# Substitutions in a nanobody against a Bacteroidales DUF4286 protein

The starting design was a 123-residue nanobody set against a largely helical surface of a DUF4286 domain-containing protein from Bacteroidales.

Target: MLIFNITYLVSDKVRAPWLTWVREQHIPFMLNSNYFTQPQLARVITSAEQEGTSFSVQFRVEDMRTLKLWNQEFSAEFKEECSRQFGSEVVFFTTVLDLIDHN

Starting nanobody: QVQLVESGGGLAKPGGSLRLSCVATGTIKNAKRVGWYRQAPGKDRELVAEIRFFNRLNYADSVKGRFTISRDDAKNAVYLQMSDLKSEDTAVYYCNILLPGGPRSGGGSVDYWGQGTRVTVSS

Predicted structure:
């Protein structure tokens, strides 16, 4: 089980419409594809001064094969829509986390 | 397998209205595209209206401002509200839904088509 994490840097100009878009469009798009479960949206808390706000949007995905299939089928439409809605006011990068159980 | 059942076609007068419905036997909420096509006698099938991801709407120029596509994911339904009908709108109207294959089928998308519903606009 992996975590697909998307880190967004969101300008103050578009923060409110971006949060609406994430809740109403982005998360449903990811879940409805049937590749992802367990969405989490979090604001990154930092002591450093910066322009804009960083957010983490996370999903669970079964394995790398599943994620690669999603990328082939959907990732271009996702990236295009984010760019169309927000342009340069929102930038993002992705990371993949392997869930490690520590008992 | 998904099956599509269209209804709501029929005879209308110029300036009249009709509402087409398409009901799927499976969920459409993850569809990459839902839409309506039409084929008039002696012509090729043409796109009338579609909804893509993120509620992106496309309409043929000939129907803009007169037709409205919508969907109801709870009912697995796609609708075409047709207003200000013209004789040139006479055609068989087909529902089309493009569904993703999903992770268990190795990806890929599949088009589903209805059998069509006839719309006739005449004086």
């Amino acid at each position: 089980m992996l975590i697909f994490n998307i880190t967004y840097l969101v300008s103050d100009k578009v923060r409110a419409p971006w949060l609406t878009w994430v809740r109403e469009q982005h998360i449903p798009f990811m879940l409805n594809s049937n590749y992802f479960t367990q969405p989490q949206l979090a604001r990154v808390i930092t002591s450093a001064e910066q322009e804009g706000t960083s957010f983490s949007v996370q999903f669970r995905v079964e394995d790398m094969r599943t994620l690669k299939l999603w990328n082939q089928e959907f990732s271009a439409e996702f990236k295009e829509e984010c760019s169309r809605q927000f342009g340069s006011e929102v930038v993002f990068f992705t990371t993949v986390l392997d869930l490690i159980d520590h008992n | 397998q998904v099956q599509l059942v269209e209804s709501g076609g029929g005879l209308a007068k110029p300036g009249g209205s009709l509402r087409l419905s398409c009901v799927a036997t499976g969920t459409i909420k993850n569809a990459k595209r839902v839409g309506w096509y039409r084929q008039a006698p002696g012509k090729d099938r043409e796109l009338v209206a579609e909804i893509r991801f993120f509620n992106r709407l496309n309409y043929a120029d000939s129907v803009k401002g007169r037709f409205t596509i919508s969907r109801d994911d709870a009912k697995n339904a796609v609708y075409l509200q047709m207003s200000d009908l013209k004789s040139e709108d006479t055609a068989v109207y087909y529902c089309n839904i493009l569904l993703p294959g999903g992770p268990r089928s190795g990806g890929g998308s599949v088009d589903y088509w209805g059998q069509g519903t006839r719309v006739t606009v005449s004086s």

Numbering is sequential along each chain, without an antibody scheme. All structures and binding effects here were computed, and none was measured.

CDR2 placed F53 and F54 against an aromatic patch formed by target W21, F29, F74 and F78. CDR1 touched target N32 and E73, while CDR3 reached target Y35, E73 and F74. Each mutant was built from and compared with the reference, the best design up to that point.

## F53V, F54L and R56S

In CDR2, F53 had touched target F29, F74 and E77, and F54 target W21, Q25, F29, F78 and E81. R56 lay near target R84. The mutant's predicted affinity was higher, and it became the reference, carrying all three substitutions forward.

V53 kept its partners, L54 lost only F78, and S56 hydrogen-bonded to target E81. Binder N55 and G102 gained hydrogen bonds to target Q25 and E73, respectively. Trading charge repulsion for a hydrogen bond may have helped, although binder R52 now approached R84.

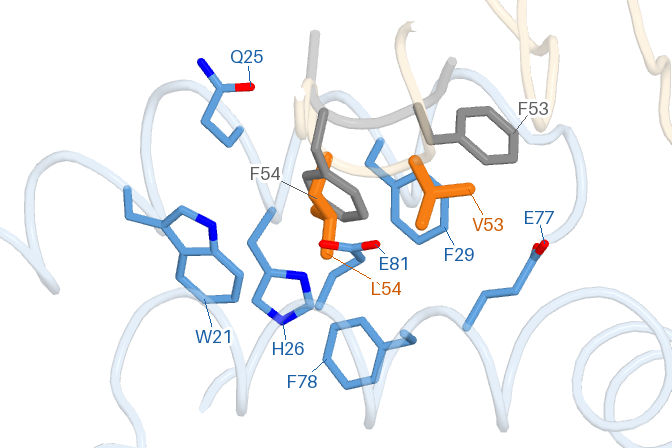
F54L and F53V near target W21, F29 and F78, with old side chains gray, new ones orange and target residues blue. These views use one predicted model apiece and draw its polar contacts as dashes; only those that persist from model to model count as bonds in the text.

## S56K, G102F and G108R

S56 had hydrogen-bonded to target E81. In CDR3, G102's backbone bonded to target Y35 and E73, and G108 grazed E73. The reference was predicted to remain much the better binder.

The mutant could not be placed reliably. Lysine may have restored repulsion with target R84, or phenylalanine may have distorted the loop.

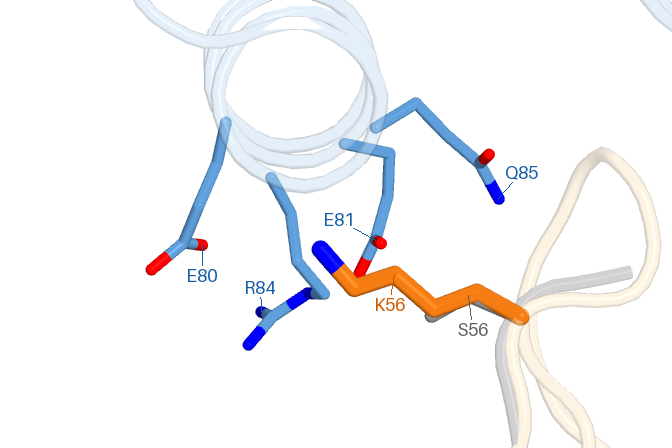
S56K laid onto the earlier design's pose, near target E81 and R84.

## P103S and G107H

In CDR3, P103 had rested on target Y35, its backbone bonded to target R65. G107 brushed target Y35, L69 and E73. The modeled complex suggested looser binding.

S103 held no lasting contact, H107 merely skimmed target Q72, and binder N55 lost its hydrogen bond. Proline's rigid, nonpolar ring probably suited the tyrosine better than serine did.

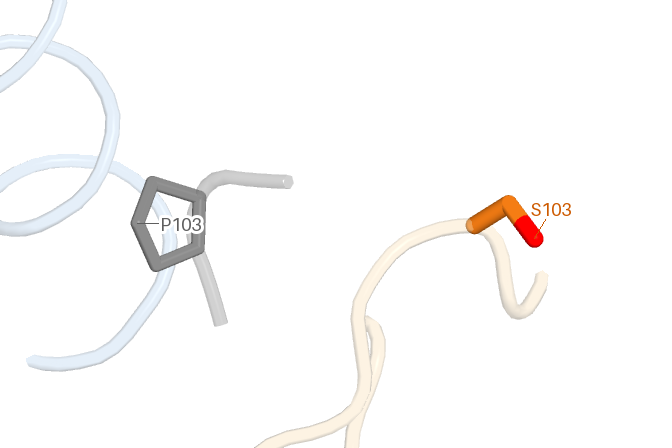
P103S, with the old binder laid onto the new pose and no target residue close enough to draw.

## K29N and R52L

K29 in CDR1 had leaned on target N32, and R52 in CDR2 lay near the like-charged target R84. Under these substitutions, interaction was predicted to be disfavored.

N29 kept its contact, while L52 made no stable one. Removing an apparent repulsion should have helped, so the contacts did not explain the loss.

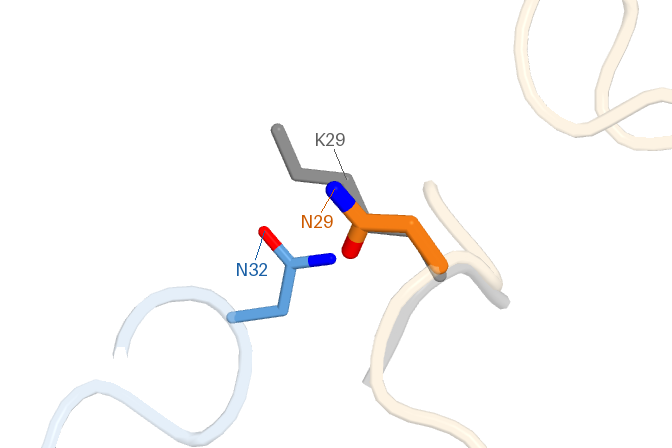
K29N beside target N32.

## N30S and G107W

N30 in CDR1 had lightly touched target N32, S33, N34 and F74, while G107 skirted target Y35, L69 and E73. Relative to the reference, the pair seemed in the model to strongly disfavor complex formation.

No dependable pose emerged. A lightly contacting glycine can still shape a loop, and tryptophan may have prevented that shape.

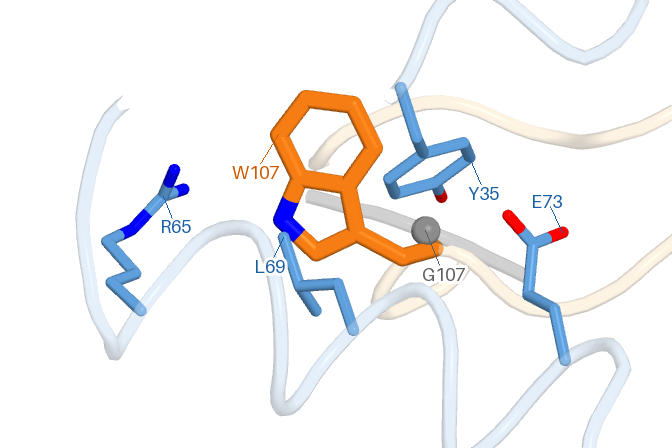
G107W laid onto the earlier design's pose, near target Y35, L69 and E73.

## L54I and G107S

L54 had nestled against target W21, Q25, F29 and E81, with G107 at the interface's edge. With both substitutions introduced, predicted affinity fell.

I54 lay instead against target E77, E80 and E81, its backbone bonded to target R84, and S107 was disengaged. Binder R52 gained a salt bridge to E80, but N55 and S56 lost their hydrogen bonds. Isoleucine branches closer to the backbone than leucine, which may have displaced CDR2 from the aromatic patch.

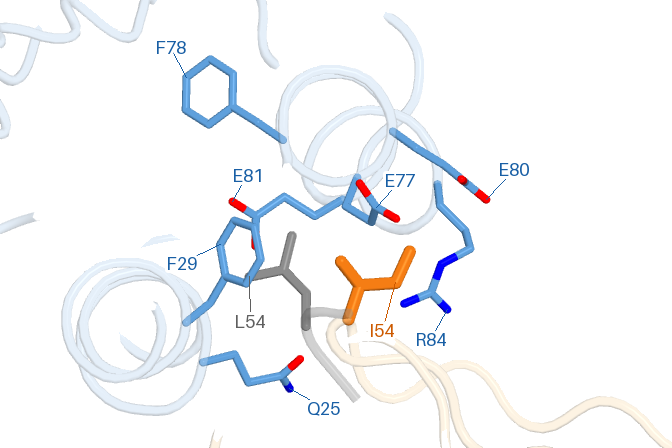
L54I among target F29, E77, E80, E81 and R84.

## S56N and P103I

S56 had bonded to target E81, and P103 met target Y35 and R65. This mutant's computed affinity was lower than the reference's.

N56 preserved the bond, and I103 added contacts with target T66 and L69. However, binder N55 lost its bond to target Q25, and G102 its bond to target E73. The extra packing apparently did not compensate.

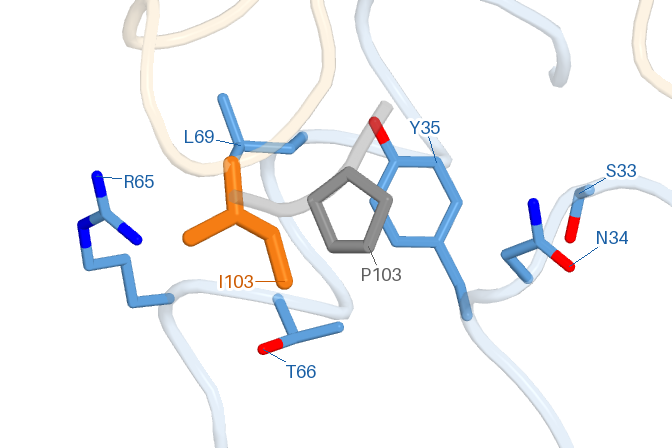
P103I near target Y35, R65, T66 and L69.

## K29R, V53D and G107N

K29 had touched target N32, V53 sat against target F29, F74 and E77, and G107 made only glancing contacts. The reference was expected to outperform this mutant by far.

Its placement was uncertain. Aspartate was a plausible cause, since it would put a negative charge among phenylalanines and beside a glutamate.

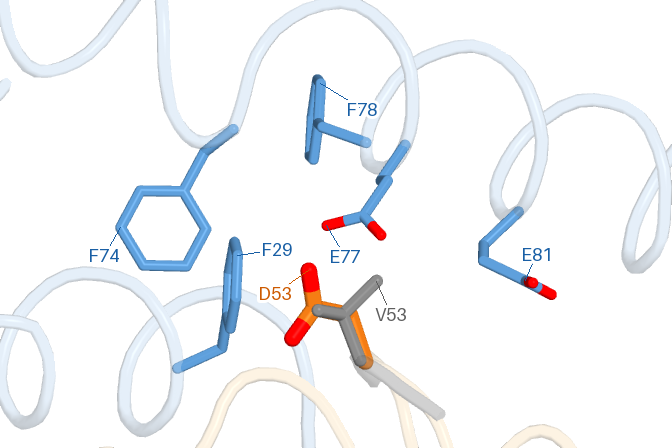
V53D laid onto the earlier design's pose, near target F29, F74 and E77.

## K29W, N30T and P103L

K29 and, more faintly, N30 had met target N32, while P103 lay on target Y35. Modeling suggested much looser binding.

No trustworthy complex was found. With CDR1 and CDR3 altered together, the cause remained unclear.

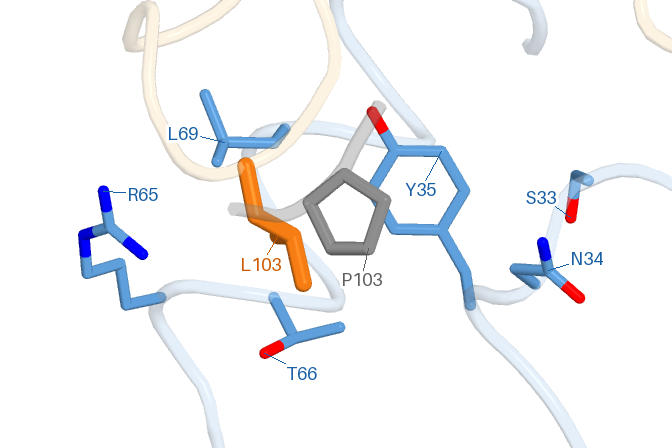
P103L near target N34, Y35 and L69.

## N30S and V53K

N30 had brushed the region around target N32, and V53 contacted target F29, F74 and E77. Interaction was predicted to be heavily disfavored.

The mutant found no convincing orientation. Despite the nearby glutamate, lysine was probably costly to bury against aromatic rings, although N30S had also appeared in an earlier large loss.

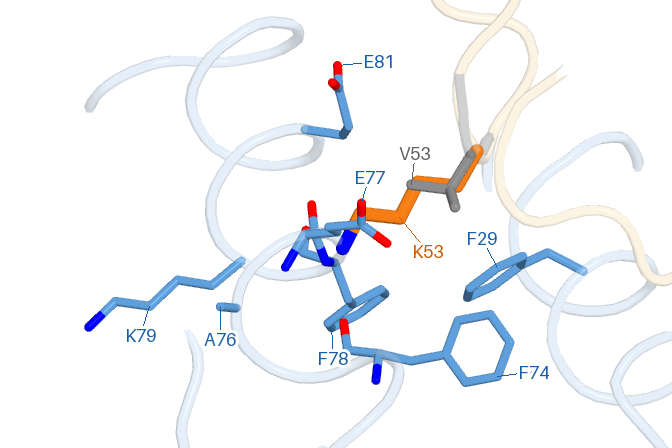
V53K laid onto the earlier design's pose, near target F29, F74 and E77.

## P100L, G101D and G107N

In CDR3, P100 had rested on target F74, G101's backbone bonded to target E73, and G107 grazed that glutamate. In the model, these substitutions seemed to work strongly against complex formation.

The pose was unresolved. Aspartate may have repelled E73, and replacing proline and glycines may have reshaped the loop.

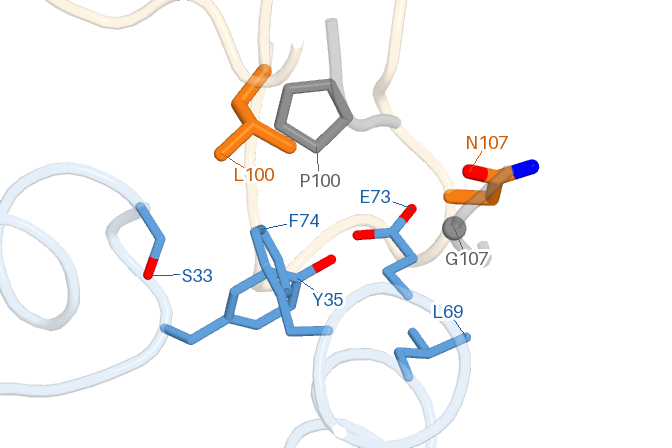
P100L and G107N near target Y35, E73 and F74.

## R52Q and G107L

R52 had been close to target R84, and G107 had skimmed target Y35, L69 and E73. With the pair introduced, computed affinity fell sharply.

No reliable arrangement appeared. Neutralizing position 52 again brought no rescue, though leucine at 107 could equally have caused the loss.

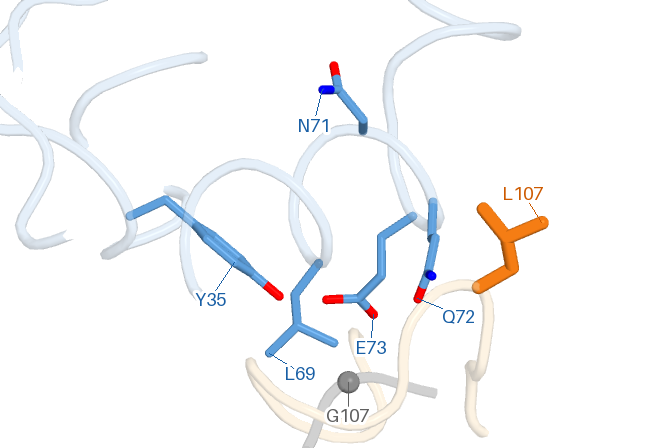
G107L laid onto the earlier design's pose, near target Y35, L69 and E73.

## K32R, L54F and P103Y

K32 in CDR1 had bonded to the backbone of target E73, touched target F74 and formed a salt bridge with target E77. L54 occupied the aromatic patch, and P103 met target Y35. The mutant's predicted affinity was far lower.

It could not be positioned with confidence. The starting design had accommodated F54, so the bulkier residues at 32 and 103 were perhaps likelier causes.

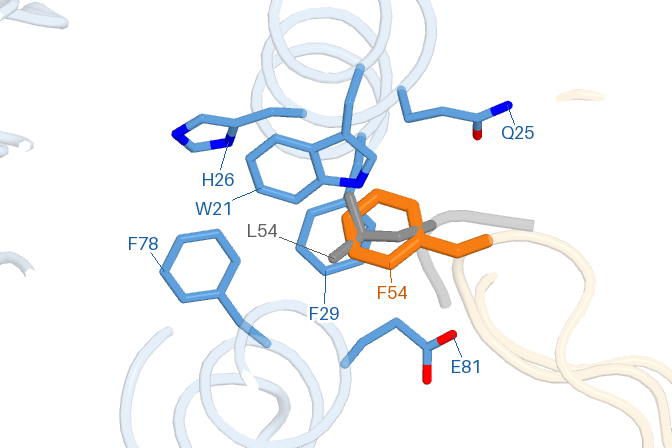
L54F near target W21, Q25, F29 and F78.

## V53L and G108R

V53 had contacted target F29, F74 and E77, while G108 only grazed target E73. This mutant was predicted to outperform the reference by a wide margin. It became the new reference, and both substitutions were retained.

L53 kept valine's partners and also reached target F78. Binder N30 regained target N32, and R52 settled against target E81. Because R108 still scarcely met E73, better filling of the aromatic patch was the likelier explanation, though neither substitution was tested alone.

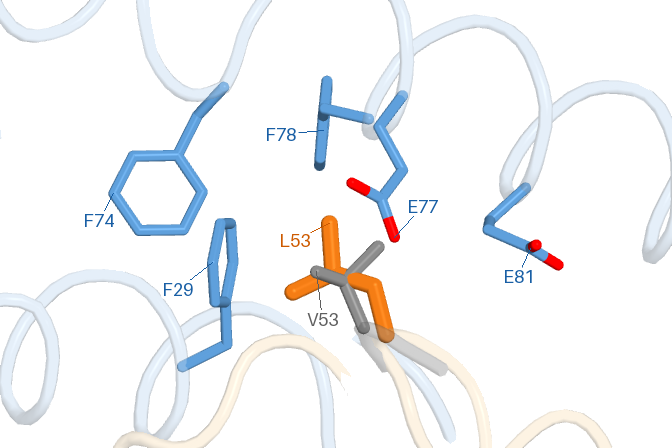
V53L among target F29, F74, E77 and F78.

## K32D, N55D and G102R

K32 had paired with target E77, N55 in CDR2 hydrogen-bonded to target Q25, and G102's backbone bonded to target Y35 and E73. Modeling suggested a severe loosening of binding.

No credible pose remained. Reversing the charge at 32 probably turned a salt bridge into repulsion on an already acidic surface.

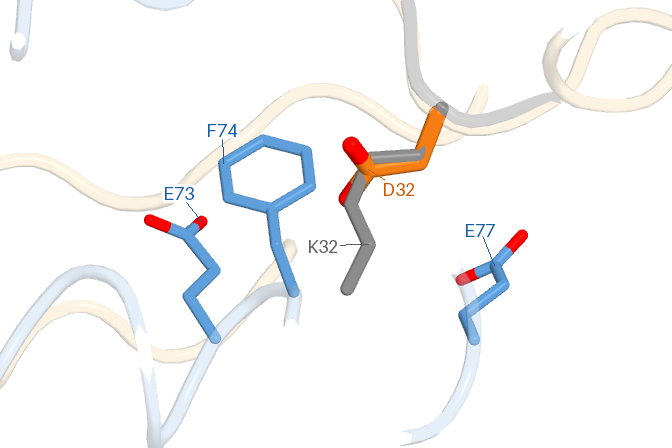
K32D laid onto the earlier design's pose, near target E73, F74 and E77.

## R52Y, G102L and P103Y

R52 had lain against target E81 and R84, G102 bonded to target Y35 and E73, and P103 touched target N34 and Y35. Under these substitutions, predicted interaction was greatly disfavored.

The binding geometry was undetermined. Bulky replacements for the glycine-proline pair may have disrupted the backbone shape behind its hydrogen bonds.

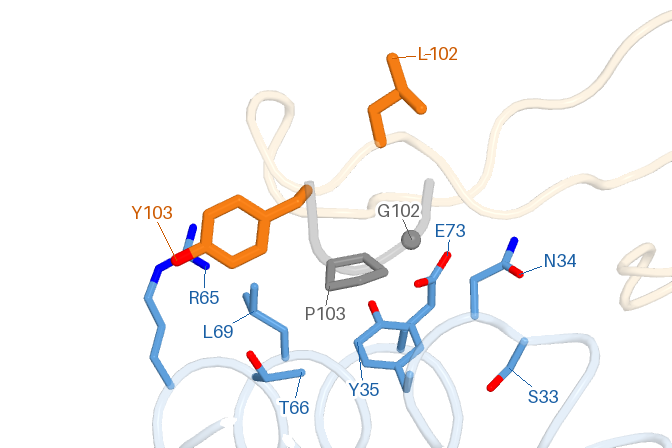
P103Y and G102L laid onto the earlier design's pose, near target N34, Y35 and E73.

## L53W and R108Y

L53 had fitted against target F29, F74, E77 and F78, with R108 just brushing target E73. Relative to the reference, the mutant seemed less favorable for complex formation in the model.

W53 additionally reached target M30, and Y108 stayed peripheral. However, binder L54 lost target W21 and F78, suggesting that the large indole gained contact at its neighbor's expense.

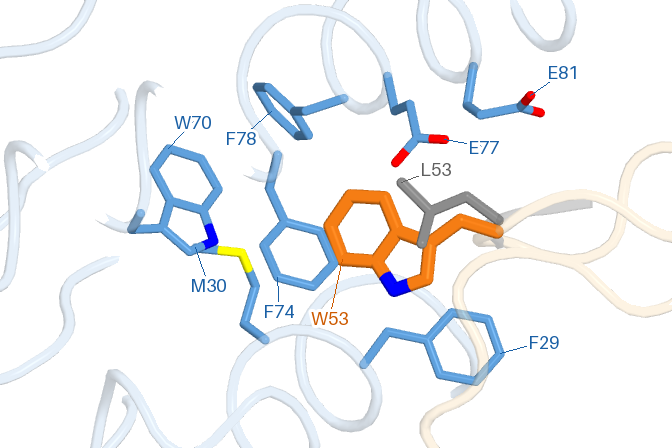
L53W among target F29, M30, F74 and F78.

## R52G, N55D and S56R

R52 had touched target E81 and R84, while N55 and S56 hydrogen-bonded to target Q25 and E81, respectively. With all three replaced, predicted affinity dropped steeply.

G52 and D55 held no persistent contacts. R56 formed a salt bridge with target E80 but approached R84, and binder L53 lost target F29. New salt bridges, including one from binder K32 to target E73, apparently could not replace CDR2's original fit.

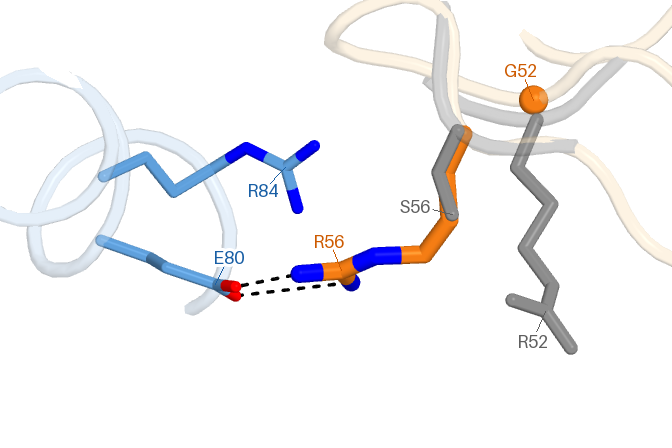
S56R and R52G near target E80 and R84, with the old binder laid onto the new pose.

## G107Q and S109P

G107 had lightly met target Y35 and E73, and S109 in CDR3 hydrogen-bonded to E73. The mutant's computed affinity was lower.

Q107 made no sustained contact, and P109, lacking a hydrogen-bond donor, only skimmed E73. Binder G102 also lost its bond to E73, so weaker anchoring of CDR3 was a likely reason.

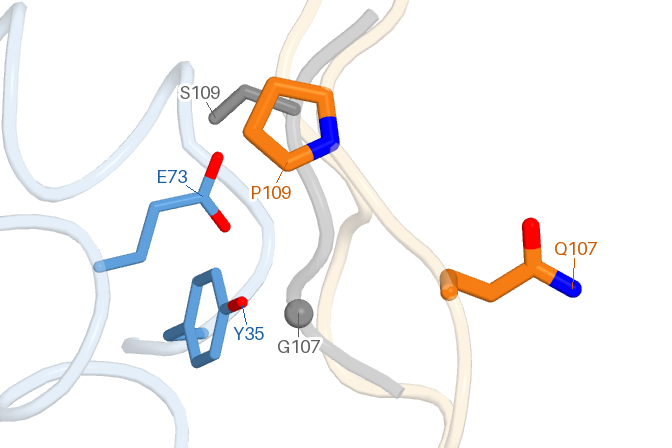
S109P and G107Q near target Y35 and E73.

## The final design

The best design was the V53L and G108R mutant, which differed from the start by F53L, F54L, R56S and G108R. It was predicted to bind far better than the starting design, with moderate confidence in the modeled interface.

Final nanobody: QVQLVESGGGLAKPGGSLRLSCVATGTIKNAKRVGWYRQAPGKDRELVAEIRLLNSLNYADSVKGRFTISRDDAKNAVYLQMSDLKSEDTAVYYCNILLPGGPRSGGRSVDYWGQGTRVTVSS

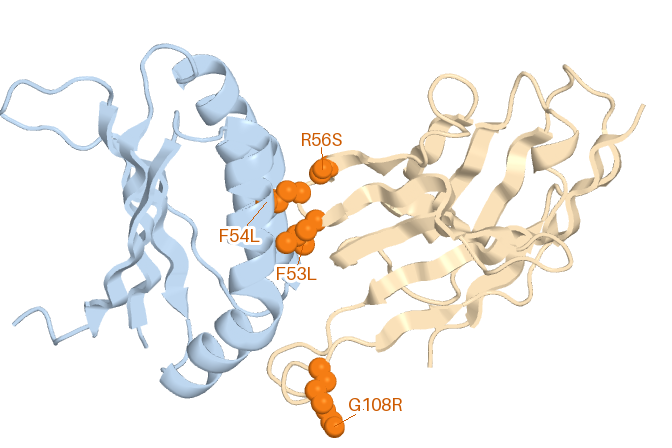
The whole final complex, with the target pale blue, the binder pale orange and side chains that differ from the start as orange spheres.

## What the target wants from a binder

The predictions favored medium-sized hydrophobic side chains, specifically leucines, at binder positions 53 and 54, covering target W21, F29, F74 and F78. Around them they favored neutral hydrogen-bonding residues, with N55 facing target Q25 and S56 facing target E81, and a positive K32 paired with target E77. In CDR3 they favored P100 on target F74, P103 on target Y35, and G101, G102 and S109 bonded to target E73.

The predictions argued against charge or tryptophan at binder position 53, isoleucine at 54, positive charge at 56, and acidic residues facing target E73 or E77. Every mutant replacing binder R52, G102, P103 or G107 also fared worse. Since substitutions always came in groups, these individual preferences remained inferences.